User: The target is glutaminase from Microbacteriaceae: MVDEVEADLAELLQRTIAALEASGAHDEALGEYRRKKGLLGLGGSVVLVPVGRAWRVGRLLLTRDGRIFDVGTTTRAVDPRHPNYQSVSGEDRRDDRRAAFEGDFAEGEVVNHDFTPIAVDAQALSAGSGPLSVQDGRLVIEWAKGQKAVPLAGYLVERVALLRKRDGWDEPDMAG

The starting minibinder is: SLLEALKALKKKLEAALEELKKGVRQIFQKVVKYQFAFKRILKRLKEAGENSEEIKKTIKEILKIFKEIDKELDKLEAQQ

Computed backbone of the complex, before any changes:
């Protein structure tokens, strides 16, 4: 029974991956902050390093090899000098944008960072693994912090559909 | 003030160092933000021409804390 939940998750993720690949859905970069020659002092700093790619499917980042992460922060690798900067709260976003822009990312792409791995073994799922848990023998997801969990299968189908619409897959360009 | 911002940052770095000593690796996400904030404060101090002895002292203390944070991060990585 517990092993069945782990297998159910793996199968669900594989079906979701297949749907995303078949639709040509755009994935996003995964980045990880790393120290470069320490934190300060010797020209050292933290840098944002590409560590893979994932589809951002609602609250989940899903890789082609079936790993999942709880989403963290997103930024774009764009020149930080363009956006108008008006508040202190925007400084953190500007720093992340600069790190992505100066990093080894394609210009303009979306970069995810500060995401966390989701353990997918049966024991972790039963105890609650990030946004995932088991209710009445079914996998559920807390789609936003503090919100009632919903069945994971339906959530993924809905989010794949939204991702396809965001990429313009089902919406042909307007004539003229 | 910029001096008050430096002192507030120092307190946050001291707290982060203590969390690292307890093995709380996830605090690194905050340390990244604190390093960026420090660089912004230094830029603003340079632009304002502010270099009082208390500012210089606080900067030196912050740099020392960053070195201690580096040591703790090295220890945690070696335990892997």
């Amino acid at each position: 029974m517990v092993d069945e939940v782990e297998a159910d998750l793996a199968e669900l993720l594989q079906r979701t991956i297949a749907a995303l690949e078949a639709s040509g859905a755009h994935d996003e970069a995964l980045g990880e902050y790393r120290r470069k020659k320490g934190l300060l002092g010797l020209g050292g700093s933290v840098v944002l390093v590409p560590v893979g790619r994932a589809w951002r499917v609602g609250r989940l980042l899903l890789t082609r090899d079936g790993r999942i992460f709880d989403v963290g922060t997103t930024t774009r690798a764009v020149d930080p000098r363009h956006p108008n900067y008006q508040s202190v709260s925007g400084e953190d976003r500007r720093d992340d944008r600069r790190a992505a822009f100066e990093g080894d990312f394609a210009e303009g792409e979306v970069v995810n960072h500060d995401f966390t791995p989701i353990a997918v073994d049966a024991q972790a799922l039963s105890a609650g693994s990030g946004p995932l848990s088991v209710q009445d023998g079914r996998l559920v997801i807390e789609w936003a912090k503090g919100q009632k969990a919903v069945p994971l299968a339906g959530y993924l189908v809905e989010r794949v559909a939204l991702l396809r619409k965001r990429d313009g897959w089902d919406e042909p360009d307007m004539a003229g | 003030s910029l001096l008050e911002a430096l002192k507030a940052l120092k307190k946050k770095l001291e707290a982060a160092l203590e969390e690292l000593k307890k093995g709380v690796r996830q605090i690194f996400q905050k340390v990244v933000k604190y390093q960026f904030a420090f660089k912004r404060i230094l830029k603003r101090l340079k632009e304002a021409g502010e270099n009082s002895e208390e500012i210089k002292k606080t900067i030196k203390e912050i740099l020392k804390i960053f070195k201690e944070i580096d040591k703790e991060l090295d220890k945690l990585e070696a335990q892997q």

Advisor: Every structure and every change in binding discussed here is a prediction, not a measurement.

User: What happens with R40L and L63H in the binder?

Advisor: The pair is predicted to be harmless, with binding about unchanged, and the starting design remains the running best. Leu40 gives up the arginine's salt bridges to the target's Glu91, Asp92 and Asp95, while binder position 63 only grazes the target before and after. Those bridges may be dispensable, or other changes may offset their loss.

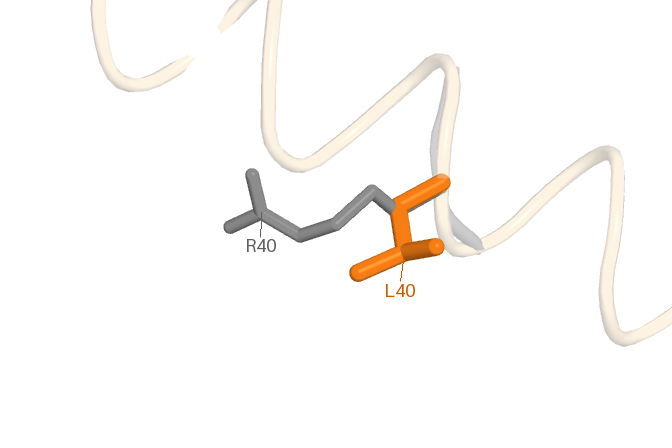
R40L, with the old binder laid onto the new pose, the old side chain gray and the new one orange; target residues, otherwise blue, are too distant to be drawn. The close-ups each come from a single predicted structure, whose polar contacts are dashed; the text follows the consensus of the predictions, so the two can differ.

User: What about F28N with K33F?

Advisor: This candidate is predicted to bind far more weakly, and it cannot be placed reliably on the target. The binder's Phe28 rests against the target's Tyr33 and Arg35, and its Lys33 lies near the target's Asp92. Losing either the aromatic ring or the positive charge could be responsible.

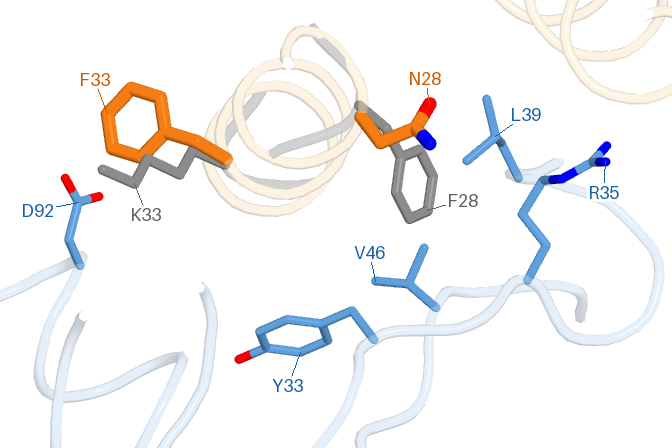
F28N and K33F, laid onto the earlier pose, with target Tyr33, Arg35 and Asp92.

User: And K33R alone?

Advisor: It is predicted to bind more tightly and becomes the running best. Where lysine only brushes the target's Asp92, the binder's Arg33 lies against it and forms a salt bridge with the target's Asp96. Arginine's longer reach and broader charged group probably suit this acidic helix.

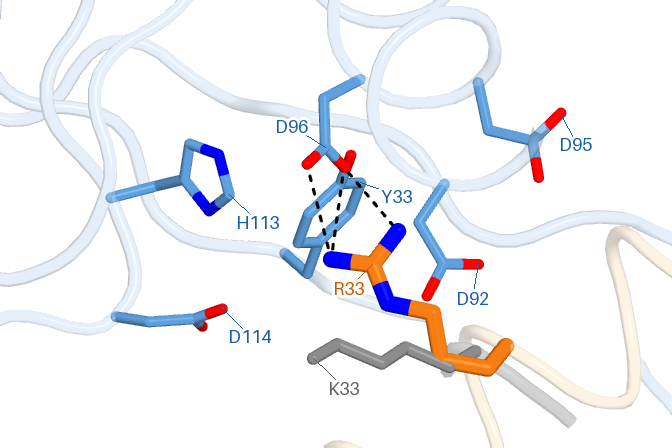
K33R among target residues including Asp92, Asp96 and Asp114.

User: Building on that, what do Q35N and D70N do?

Advisor: Together they are predicted to be harmful, so neither is kept. The binder's Asn35 hydrogen-bonds to the backbone of target Gly41 instead of Gly44. At binder position 70, a salt bridge to target Arg35 becomes a neutral hydrogen bond, and the bonds to the target backbone at Leu39 and Gly41 disappear. The lost charge is a plausible cause, though neither substitution is isolated.

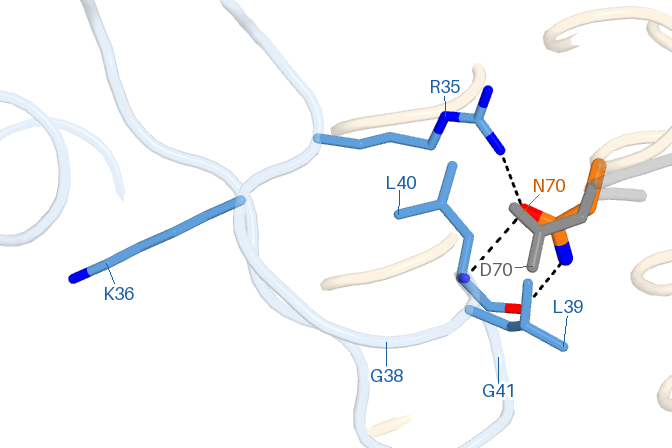
D70N beside target Arg35, Leu39, Leu40 and Gly41.

User: How does F36I with K39R fare?

Advisor: This candidate is expected to be a weaker binder than the running best. The binder's Phe36 touches the target's Tyr33, Val46 and Asp95, whereas Ile36 reaches only Asp95. The binder shifts, and its new Arg39 forms a salt bridge to target Asp95 as its Arg40 loses one, so the new pairing may add little.

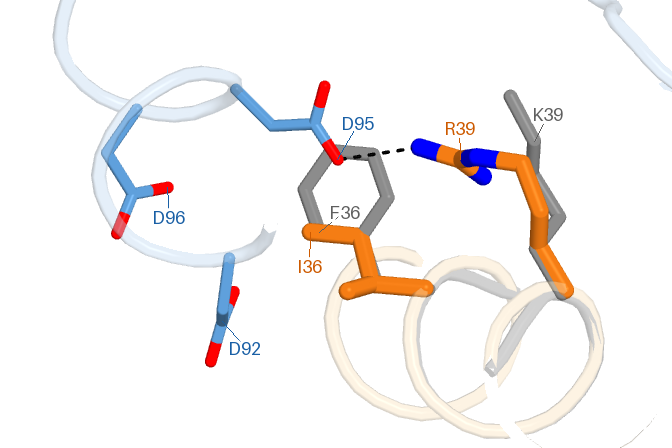
F36I and K39R, with the old binder laid onto the new pose, near target Asp92, Asp95 and Asp96.

User: What comes of V32L and L73Q?

Advisor: The design is predicted to bind much more weakly, with no dependable bound arrangement. In the running best, binder Val32 sits against target Tyr33 and Val46, and binder Leu73 against target Arg35. A larger residue may crowd the first site, or a polar one may spoil the second.

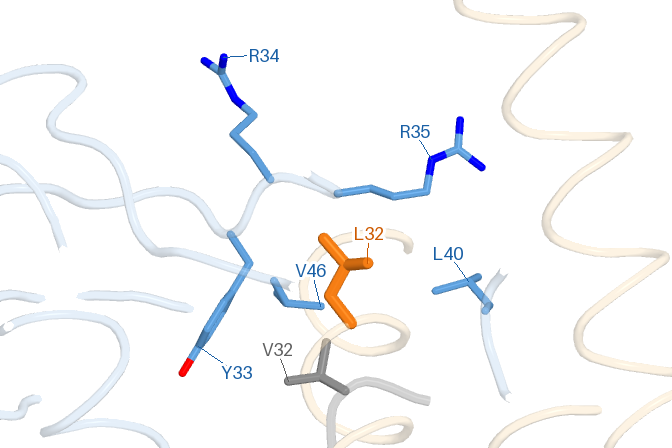
V32L with target Tyr33, Arg35 and Val46.

User: Suppose the substitutions are F36Y and F66P.

Advisor: They are predicted to be very harmful, and the binder's position becomes uncertain. Tyrosine adds a hydroxyl to the ring that meets target Tyr33, Val46 and Asp95. Proline removes a ring that touches target Leu40 and could also disrupt the binder's third helix. Either might account for the result.

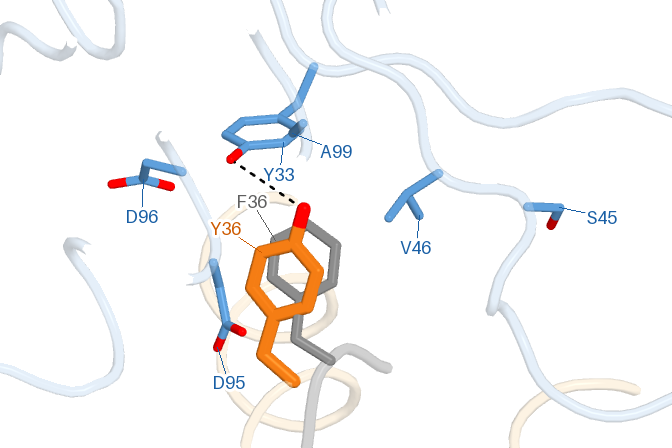
F36Y with target Tyr33, Val46 and Asp95.

User: What does F36Q do by itself?

Advisor: It is expected to make a far weaker binder. Gln36 still touches the target's Asp95 but loses its Tyr33 and Val46. Because this substitution comes alone, it points directly to the binder's Phe36, whose ring probably covers that nonpolar patch as a flexible amide cannot.

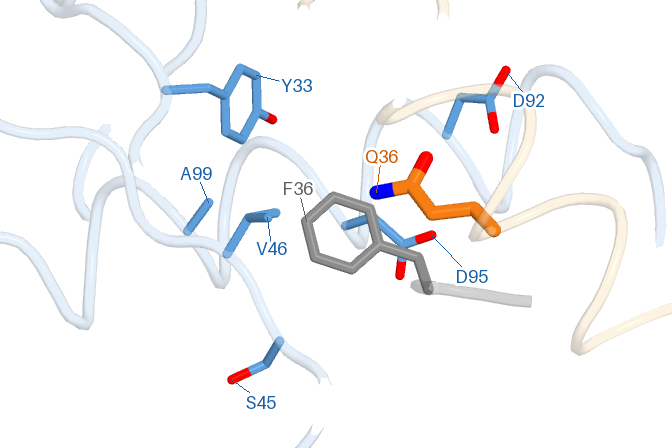
F36Q near target Tyr33, Val46 and Asp95.

User: And R33N together with F36H?

Advisor: This candidate is predicted to bind far more weakly, and there is no trustworthy complex to inspect. Asparagine lacks the charge that pairs binder Arg33 with target Asp96, and histidine is smaller and more polar than binder Phe36. Both changes could contribute.

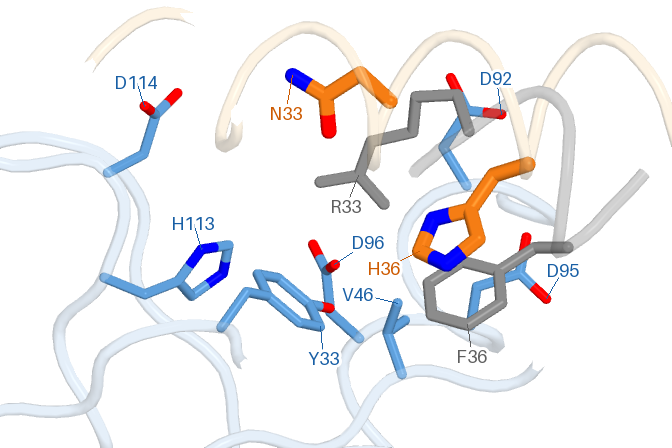
R33N and F36H with target Tyr33, Val46, Asp92 and Asp96.

User: How about F66I and D70H?

Advisor: A much weaker binder is expected. Ile66 loses the phenylalanine's hold on target Leu40. The binder's His70 merely leans on target Arg35, without the aspartate's salt bridge or its hydrogen bonds to the target backbone at Leu39, Leu40 and Gly41. The binder's third helix appears to lose much of its grip on that loop.

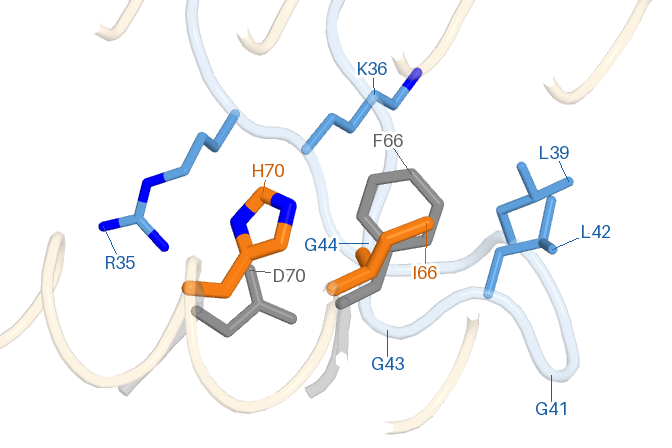
F66I and D70H with target Arg35, Leu39 and Gly41.

User: What if F36H is paired with D70Q?

Advisor: That pairing is predicted to be very harmful. Binder His36 keeps the target's Tyr33 and Asp95 but loses Val46. Binder Gln70 still hydrogen-bonds to the target loop, at Gly38 and Leu40, but has no salt bridge to target Arg35. Both the reduced nonpolar contact and the missing charge may matter.

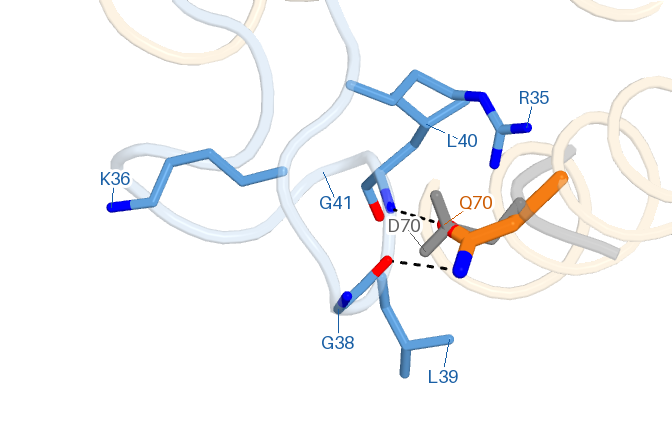
D70Q beside target Arg35, Gly38, Leu39 and Leu40.

User: What is the outcome for Q35H with F36Q?

Advisor: The candidate is predicted to bind far more weakly. Binder His35 hydrogen-bonds to the backbone of target Leu39 in place of Gly44, while binder Gln36 again lets go of target Tyr33 and Val46. F36Q alone gives a large predicted loss, so the histidine evidently does not rescue it.

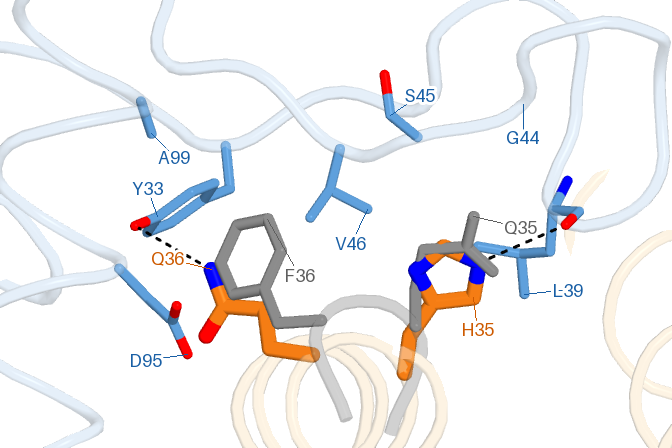
Q35H and F36Q with target Tyr33, Leu39, Gly44 and Val46.

User: And K67H with D74E?

Advisor: These are predicted to be strongly harmful. Binder Lys67 only skims target Gly41, and histidine there makes no lasting contact. Binder Asp74 forms a salt bridge with target Arg35 and touches target Lys37, whereas Glu74 hardly meets Arg35. Since glutamate keeps the charge, side-chain length may matter here, although the paired change leaves that unproven.

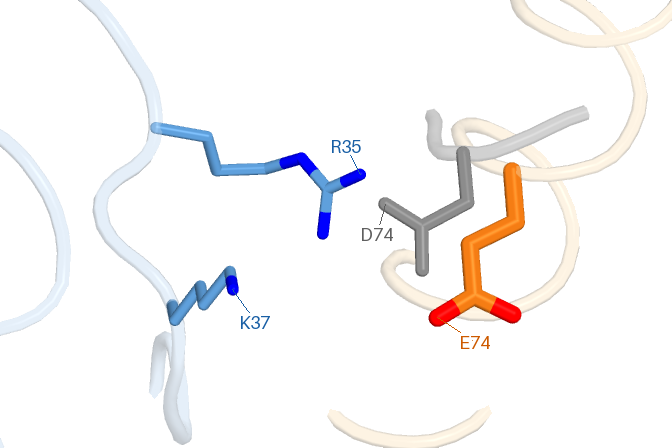
D74E with target Arg35 and Lys37.

User: What do R33K and F36L give?

Advisor: They are expected to give a far weaker binder, with no reliable placement on the target. Lysine undoes the earlier gain beside target Asp92 and Asp96. Leucine keeps binder position 36 hydrophobic, but may not replace a flat ring against target Tyr33 and Val46.

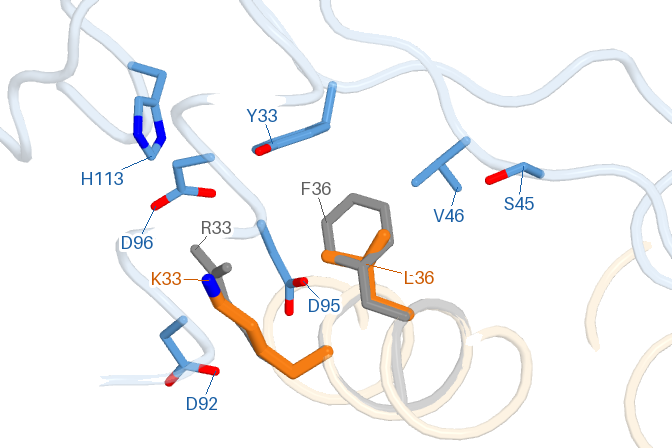
R33K and F36L, laid onto the earlier pose, with target Tyr33, Val46, Asp92 and Asp96.

User: How do V24D and F28W fare?

Advisor: This candidate is predicted to bind more tightly and becomes the running best, adding both substitutions to K33R. Like phenylalanine, binder Trp28 touches target Tyr33 and Val46, but it also reaches the target's Arg34 and Arg35 and hydrogen-bonds to the backbone of that Tyr33. Binder position 24 makes no lasting contact either way, so the larger ring with its NH donor is the likelier explanation, though it is not tested alone.

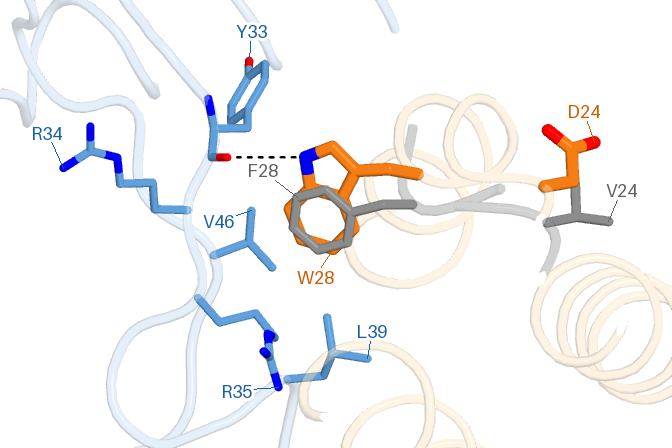
V24D and F28W with target Tyr33, Arg34, Arg35 and Val46.

User: From there, what about W28F and R33K?

Advisor: Reverting both is predicted to be very harmful, so the binder keeps Trp28 and Arg33. Phe28 loses the backbone hydrogen bond to target Tyr33 and the contact with target Val46. Lys33 forms salt bridges with target Asp96 and Asp114, but lacks arginine's contact and backbone hydrogen bond with target Asp92. This fits the idea that shape and hydrogen bonding matter beyond aromaticity and charge.

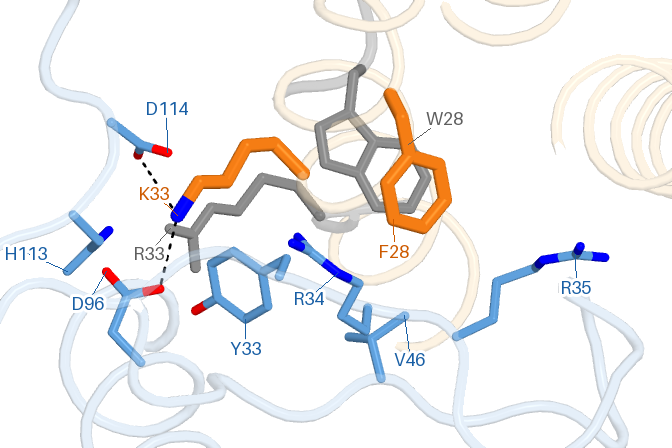
W28F and R33K with target Tyr33, Val46, Asp96 and Asp114.

User: What happens with Q35N and L63D?

Advisor: The pair is predicted to be helpful, and this candidate becomes the running best. Binder Gln35 touches target Leu40 and Val46 at this stage; Asn35 keeps Leu40 and hydrogen-bonds to the backbone of target Gly41. Binder Leu63 has no lasting contact, but Asp63 rests against target Leu42 and bonds to its backbone. The binder's Phe38, Lys39 and Ile59 also gain contacts with this loop. Q35N appeared earlier in a harmful pair on a different background, so its own contribution is unclear.

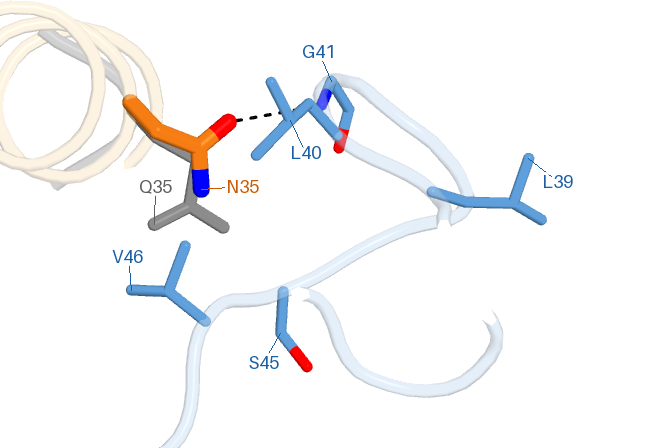
Q35N with target Leu40, Gly41 and Val46.

User: Which design is best overall?

Advisor: The one carrying V24D, F28W, K33R, Q35N and L63D. It is predicted to bind far more tightly than the start, with a confidently modelled interface.

Its sequence is: SLLEALKALKKKLEAALEELKKGDRQIWQKVVRYNFAFKRILKRLKEAGENSEEIKKTIKEIDKIFKEIDKELDKLEAQQ

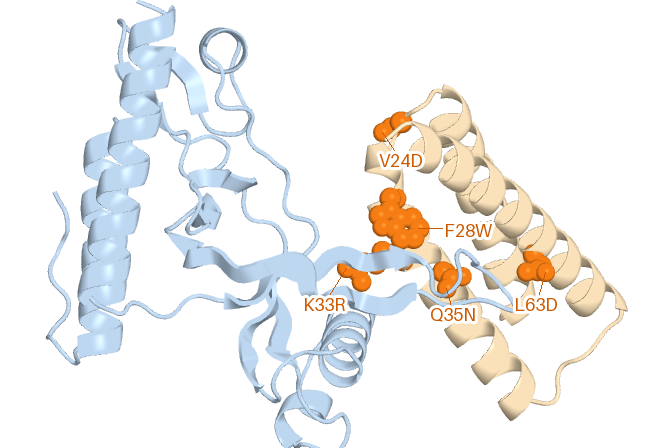
The whole final complex, with the target pale blue, the binder pale orange and side chains that differ from the start as orange spheres.

User: What does this target want from a binder?

Advisor: The predictions favor aromatic cover for the target's Tyr33 and Val46, from tryptophan at binder position 28 and phenylalanine at 36, with a compact valine at 32 between them. They favor arginine at binder position 33, facing the target's Asp92 and Asp96. The binder's Arg40 and Arg44 meet the same acidic helix, though Arg40 appears more replaceable.

Around the target's Arg35, they favor the binder's acidic Asp70, Asp74 and Glu77, alongside Leu73. The target loop from Leu39 to Gly44 suits backbone hydrogen bonds from binder Asn35, Lys39, Asp63 and Asp70, with nonpolar support from Phe38, Ile59 and Phe66.

In the binder, the predictions argue most directly against replacing Phe36 or returning Arg33 to lysine. On evidence from paired substitutions only, they also discourage shrinking position 28, enlarging Val32, neutralizing Asp70, lengthening Asp74, and replacing Phe66 or Leu73.